# Mutating a minibinder against a MarR family regulator

The target is a MarR family transcriptional regulator from Actinomycetota, and the sequence used may represent just one domain. Its binding site is largely helical, with a short loop at one side, and mixes hydrophobic side chains with charged and polar ones. The binder is a 69-residue miniprotein with three helices. Every structure and binding outcome here was computed, and nothing was measured.

Target sequence: MSESPPVEAVVHVAQFRAALRRFMRTSEQIARASGLTPQRYLLLLMIKGAADGSERSTVTELSERLQLAQSTVTELVRRAEEVGLVEREQSTEDGRVALLGLTTEGERRLAKSFTRLEPERAALREMLEHLDAETATA

Starting binder: QSERAKEIMRELADMAERGGSVSPDSFENAVEDALEELLEMYRNGEISKEEFLELLEIIFFLIPLYRNQ

Predicted starting complex, target first:
């Protein structure tokens, strides 16, 4: 039984890891140039991209998806509200639950950042597809 | 939905939330370890492509969260 993986598999994983590092660096730069810190970018993205399509989220739902303490999410939301990117509304089904949504300015900044990041997302998806193809031929 | 993937992410998020009490080298190593394990889980079919890509986005957010704590 070999304890060393094939060289080709190692090369492909390394290429994917290099693509990930490039994606990280470039994405941070693009988000900041578009008026969003990386934290605000992800917060807005997760609210807009709520799994149910509502474009609304609770702090509890965000805490679960981001794997962050609810106090951390609450602080991130508070900061985003202070700069006019996120707003709250009361849930019609449970008046104790606040629903988070994007403001017009939040929508504008997210759309700008998201669009500028599309080439980087496409490059990362392509690299992942190369790994999938390598796995299928192994 | 993988219980192991959630555990990996929670541990990494906890380090990011602690910020300066975790050395930059320790945090960077944890990020690299998480990326490696999540990639293997994807390749083994334990998480879907969509789950893997979402987890990557979250990791990329955790890096600046760590720096700002």
């Amino acid at each position: 039984m070999s304890e060393s993986p094939p060289v080709e598999a190692v090369v492909h994983v390394a290429q994917f890891r290099a693509a990930l590092r490039r994606f990280m660096r470039t994405s941070e730069q693009i988000a900041r140039a578009s008026g969003l810190t990386p934290q605000r970018y992800l917060l807005l993205l997760m609210i807009k991209g709520a799994a149910d399509g509502s474009e609304r989220s609770t702090v509890t739902e965000l805490s679960e998806r981001l794997q962050l303490a609810q106090s951390t999410v609450t602080e991130l939301v508070r900061r985003a509200e202070e700069v006019g990117l996120v707003e709250r509304e009361q849930s019609t089904e449970d008046g104790r639950v606040a629903l988070l949504g994007l403001t017009t300015e939040g929508e504008r900044r997210l759309a700008k950042s998201f669009t500028r990041l599309e080439p980087e997302r496409a490059a990362l998806r392509e690299m992942l597809e190369h790994l999938d193809a390598e796995t299928a031929t192994a | 939905q993988s219980e192991r993937a959630k555990e990996i992410m929670r541990e990494l998020a906890d380090m990011a939330e602690r910020g300066g009490s975790v050395s930059p080298d320790s945090f960077e190593n944890a990020v690299e370890d998480a990326l490696e394990e999540l990639l293997e889980m994807y390749r083994n079919g334990e998480i879907s492509k969509e789950e893997f890509l979402e987890l990557l986005e979250i990791i990329f957010f955790l890096i600046p969260l760590y720096r700002n704590q």

In the starting model, binder helix 1 met the target loop, Q67 to A69. Helix 2 ran past target R17 and F16 toward D132, while helix 3 lay across target L20, M24 and L42. Each variant was compared with its parent, the best design up to that point.

## N68S

With N68S, the binder was predicted to grip the target about as well as before. Asparagine at this position, near the end of helix 3, only grazed target Q39, and serine did the same. Exchanging small polar side chains at so marginal a contact apparently mattered little, and the parent stayed.

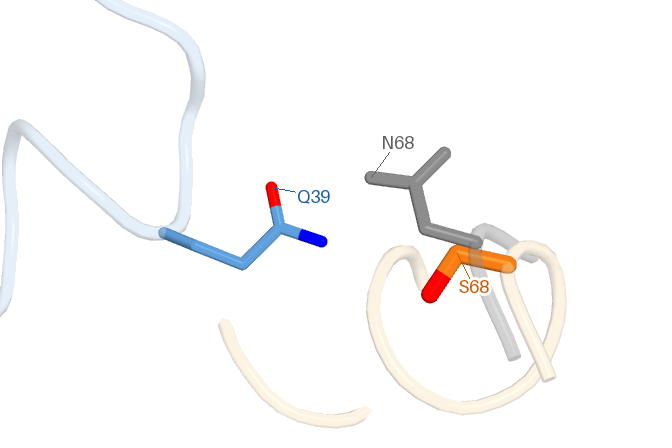
N68S beside target Q39, with the old side chain in gray, the new one in orange and target residues in blue, as in all close-ups. Here and below, any dashes link polar atoms that lie close in one sampled model; the text counts only contacts that most of the models share.

## L35I

The L35I variant kept its predicted affinity. Leucine on helix 2 had brushed target R17 and L20, and isoleucine, which branches closer to the backbone, rested against both more fully. The closer contact brought no clear benefit, so the mutation was not kept.

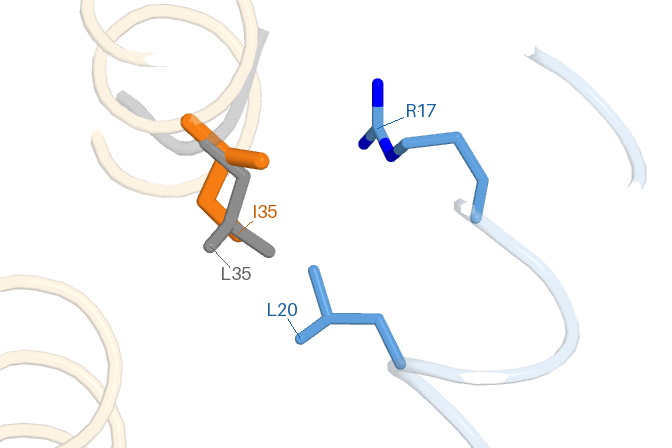
L35I with target R17 and L20.

## K49E

With K49E, the modelled complex was as stable as before. Lysine on helix 3 had formed a salt bridge with target D132. Glutamate paired with target R125 instead, while sitting near the like-charged E129. This patch offers partners of both signs, which probably explains why a charge reversal was tolerated. The parent retained K49.

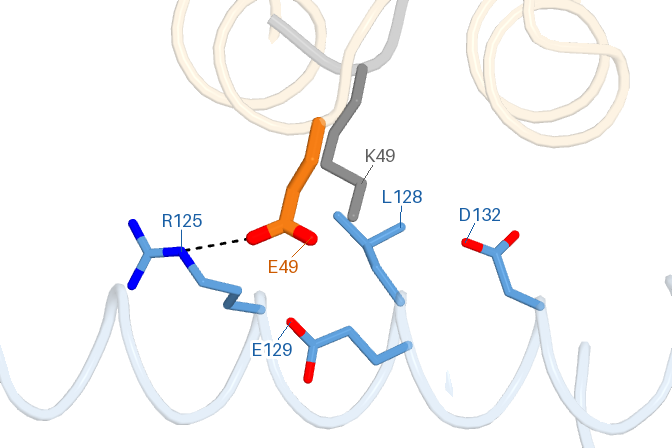
K49E with target R125, L128, E129 and D132.

## E17Y + I58E

With E17Y + I58E, the predicted association seemed to deteriorate. In the parent, E17 on helix 1 hydrogen-bonded to target T72 and the backbone of A69, and I58 on helix 3 lay against target L66. The variant could not be placed reliably on the target, so its contacts are unknown. Losing either the polar anchor or the hydrophobic contact could have been responsible. Both mutations were dropped.

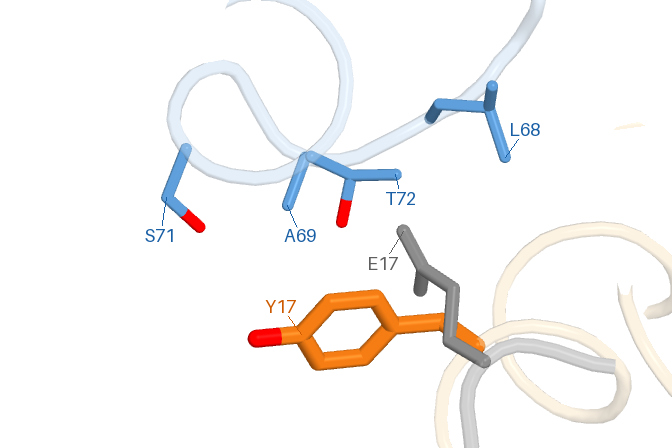
E17Y, one mutation of the pair, with target L68, A69, S71 and T72.

## A13G

In terms of predicted binding, A13G was an improvement over the parent. Alanine and glycine at this helix 1 position both made only glancing contact with target Q67 and L68. Elsewhere, binder E50 gained a salt bridge to target R125 and binder L65 reached target T72, while binder L53 lost contact with target L128.

Glycine usually costs a helix some stability, but removing the methyl group may have let this one settle better against the loop. The local contacts alone do not explain the gain. A13G became the parent.

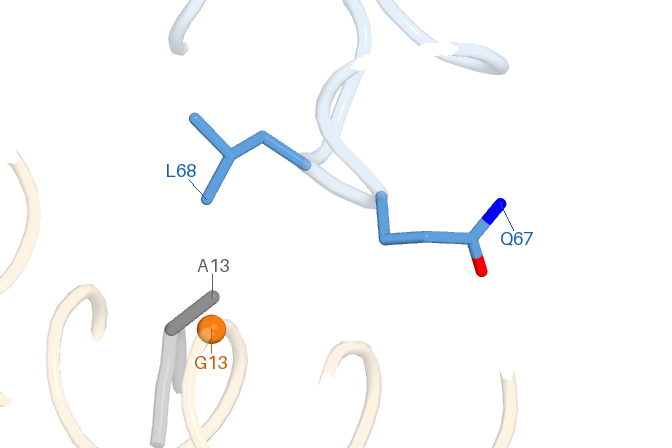
A13G with target Q67 and L68.

## E17S + F61E

Adding E17S + F61E was expected to make binding much weaker. Serine is probably too short to reproduce the hydrogen bonds of E17. On helix 3, F61 had nestled among target Q39, L42, L68 and L76, mostly nonpolar surroundings where burying a carboxylate would be costly. No trustworthy complex emerged, and the damage cannot be assigned to either mutation alone. The parent stayed.

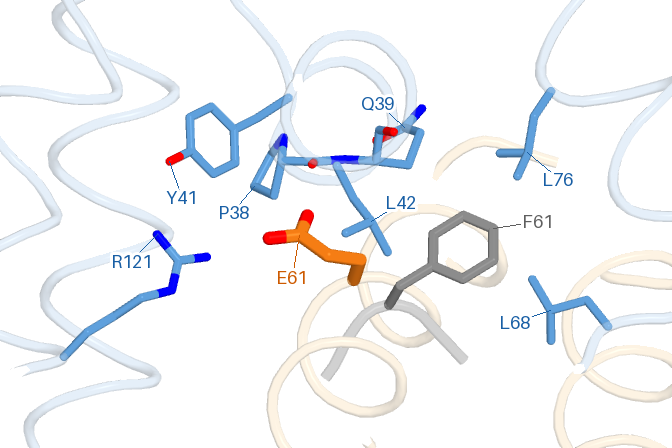
F61E, one mutation of the pair, with target P38, Q39, Y41, L42, L68, L76 and R121.

## F60H

With F60H, the binder's computed grip was about the same. Phenylalanine on helix 3 had touched target M24, S27, E28 and P38, and histidine kept all but P38. This partly polar surface seemed to accept either ring. The mutation was not adopted here.

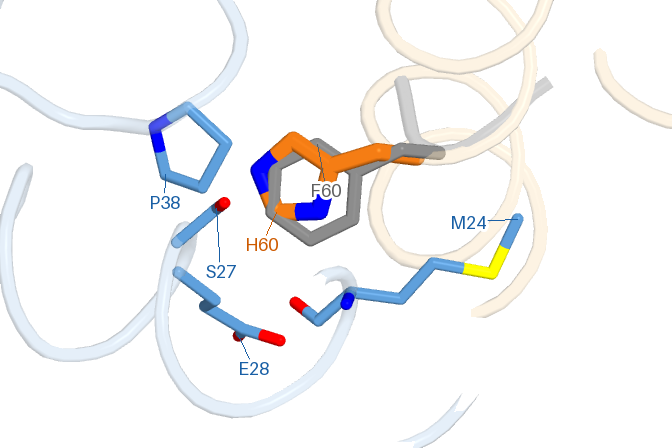
F60H with target M24, S27, E28 and P38.

## M9I + E50I

The M9I + E50I variant lost predicted affinity. On helix 1, isoleucine touched target Q67 as methionine had. On helix 3, replacing E50 removed the salt bridge to target R125, and isoleucine found no lasting partner. That loss is a plausible cause, but a change in shape at position 9 could also have contributed. Neither mutation was kept.

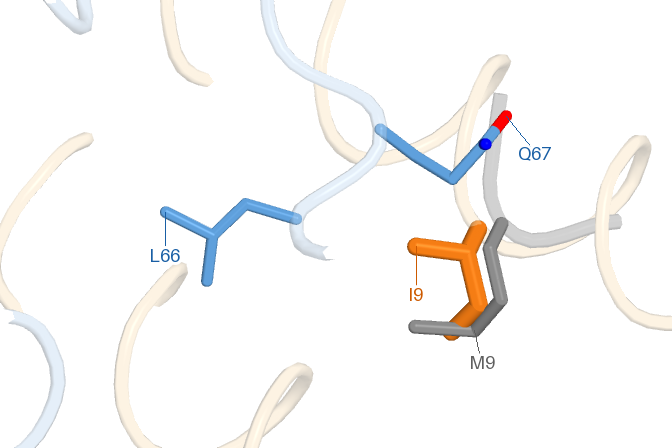
M9I, one mutation of the pair, with target L66 and Q67.

## K6E

Once the binder acquired K6E, the modelled complex was less stable. Lysine on helix 1 had only skimmed target E64 and Q67, and glutamate skimmed Q67 alone. Binder R10 also lost its hydrogen bond to Q67, and binder E50 its salt bridge to target R125. Placing a negative charge near target E64 may have nudged the binder out of position, since charges act even without close contact. K6 was retained.

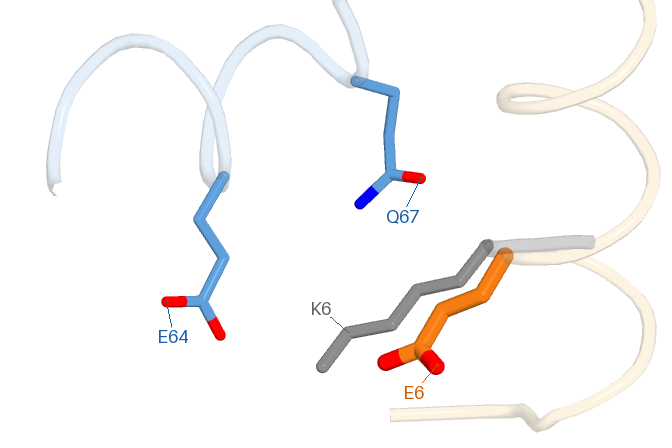
K6E with target E64 and Q67.

## E32K

With E32K, the predicted association seemed to hold. Glutamate on helix 2 had formed a salt bridge with target R17, whereas lysine made no persistent contact. Binder E36, one helical turn away, took over the pairing with R17 and probably compensated. The parent was unchanged.

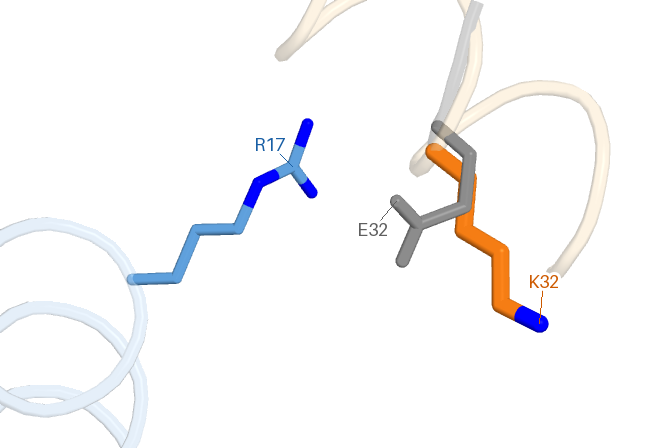
E32K with target R17.

## E17Y

For predicted binding, E17Y alone was a large step backward from the parent. Tyrosine rested against target T72 but lost glutamate's hydrogen bonds to T72 and the A69 backbone, along with the contact with target L68. The hydrogen bond from binder R10 to target Q67 also disappeared.

A carboxylate is well suited to accepting hydrogen bonds from a backbone amide and a threonine hydroxyl, and a bulky phenol evidently could not substitute. This suggests that position 17 contributed to the losses in both earlier pairs that changed it. E17 stayed.

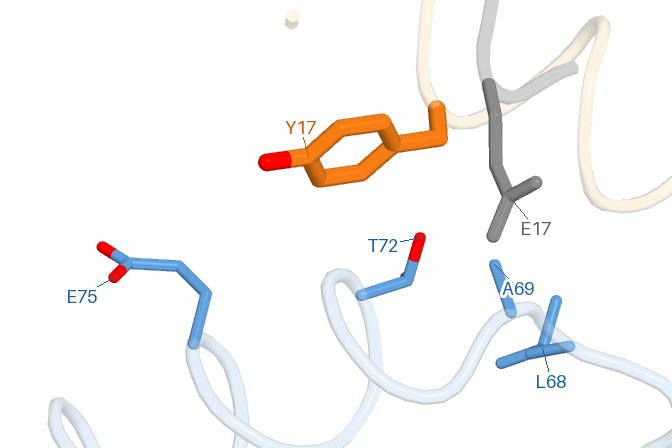
E17Y with target L68, A69, T72 and E75.

## G13N

Adding G13N was predicted to make binding far weaker. Where glycine had scarcely met the target loop, asparagine pressed against Q67 and L68 and hydrogen-bonded to the backbone of L66 and Q67. However, binder R10 lost its hydrogen bond to target Q67, and binder L65 and E50 lost contacts with target L68 and R125, respectively.

Glycine, alanine and asparagine thus fared progressively worse with size, suggesting that there is little room here. New hydrogen bonds may not repay the cost of disturbing the surrounding interface. G13 was retained.

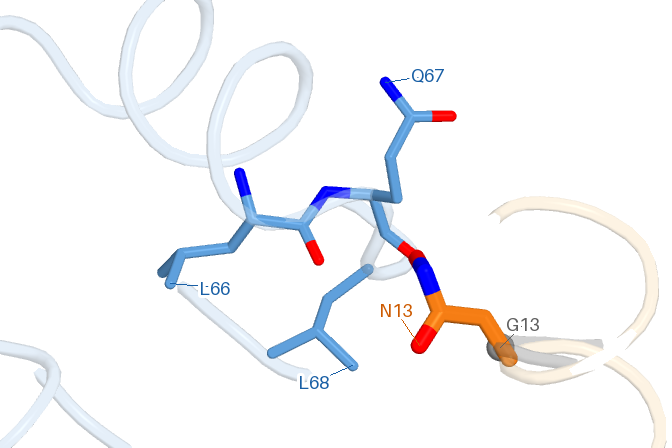
G13N with target L66, Q67 and L68.

## L39I + F60H

With L39I + F60H, the binder was predicted to grip the target better. On helix 2, isoleucine lay against target F16 just as leucine had. Histidine gave up the phenylalanine's contacts with target S27, E28 and P38, but stayed against M24 and hydrogen-bonded to its backbone, which a phenyl ring cannot do. Binder L53 also regained target L128.

F60H alone had been neutral on the same parent, so the gain seemed to require L39I, either by itself or in combination. Both mutations were carried forward.

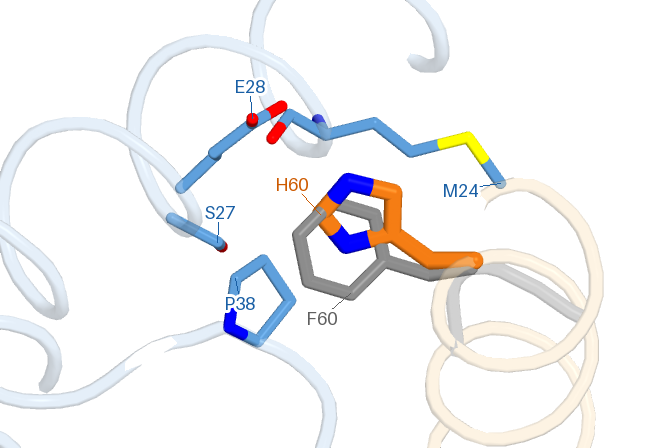
F60H, one mutation of the pair, with target M24, S27, E28 and P38.

## R43M

The R43M variant gained predicted affinity. Arginine on helix 2 had lain against target L131, and methionine extended that contact to V13, E134 and T135. Neighboring binder I39 now reached target V13 and R17 too. Binder K49 switched its salt bridge from target E129 to D132, while binder E50 lost its bridge to target R125.

A flexible, uncharged side chain probably suited the hydrophobic surface of V13 and L131 better than a charged one. R43M joined the parent.

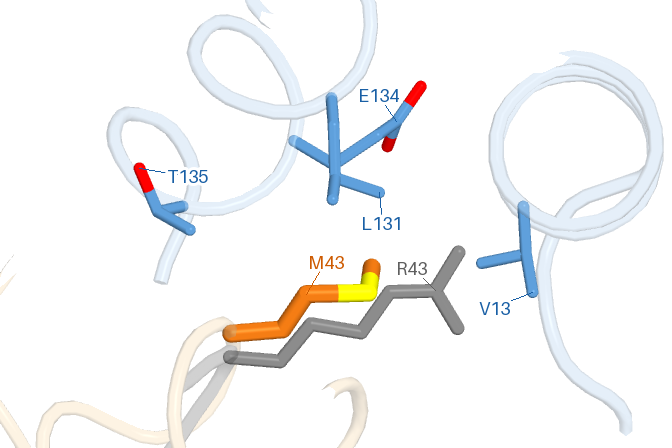
R43M with target V13, L131, E134 and T135, with the old binder laid onto the new pose.

## P64V

With P64V added, the modelled complex was more stable. Proline and valine both contacted target P38, Q39 and L42. Nearby, binder E57 gained contact with target L45, and binder H60 hydrogen-bonded to target E28 while leaving F23.

Proline lacks the amide hydrogen needed for regular helical bonding. Valine may therefore have improved the geometry of helix 3 while keeping a compact hydrophobic contact. This variant became the parent.

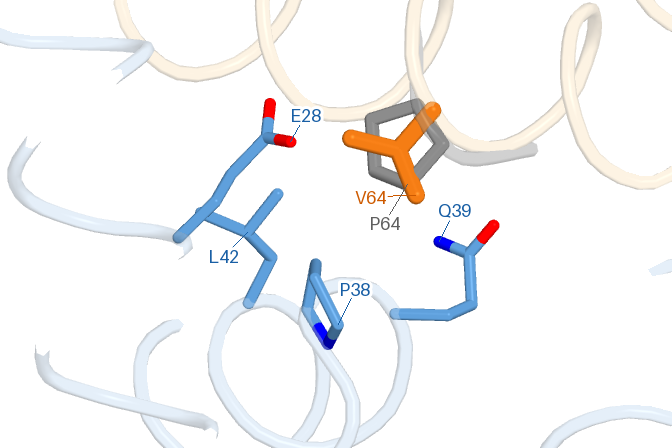
P64V with target E28, P38, Q39 and L42.

## G20P

With G20P, the computed association appeared to hold. Position 20 lies in the binder loop after helix 1, and neither residue made sustained contact with the target. The loop apparently tolerated the more rigid proline, but the mutation was not kept.

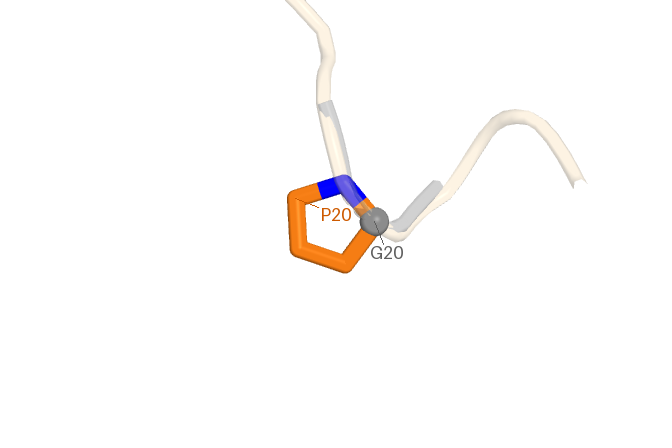
G20P, with no target residue close enough to be drawn.

## The final design

The best design carried A13G + L39I + R43M + F60H + P64V. It was predicted to bind far better than the starting binder, and its interface was modelled with confidence.

Final binder: QSERAKEIMRELGDMAERGGSVSPDSFENAVEDALEELIEMYMNGEISKEEFLELLEIIHFLIVLYRNQ

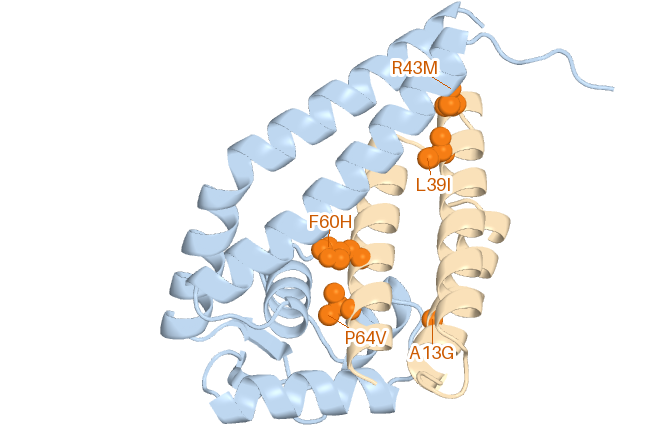
The final complex, with the target in pale blue, the binder in pale orange and the side chains that differ from the start as orange spheres.

## What this target wants from a binder

At the target loop, the predictions favor a close approach by binder helix 1: glutamate at 17 to hydrogen-bond with target A69 and T72, glycine at 13, and lysine over glutamate at 6, near target E64.

Along the target helices, they favor hydrophobic side chains. Binder I39 and M43 covered the surface around target V13, F16 and L131, with F52 and L56 also against F16. Binder I58 met target L66, F61 sat among target L42, L43, M46, L68 and L76, and valine was preferred to proline at 64. The partly polar surface at target M24 and E28 accepted histidine at binder position 60.

Individual salt bridges from binder positions 32 and 49 appeared replaceable, and the mutations at 20, 35 and 68 changed little. The predictions argue against adding bulk at 13, replacing E17 or making position 6 acidic. Charges at 58 and 61 also look risky, although each was tested only alongside a mutation at 17.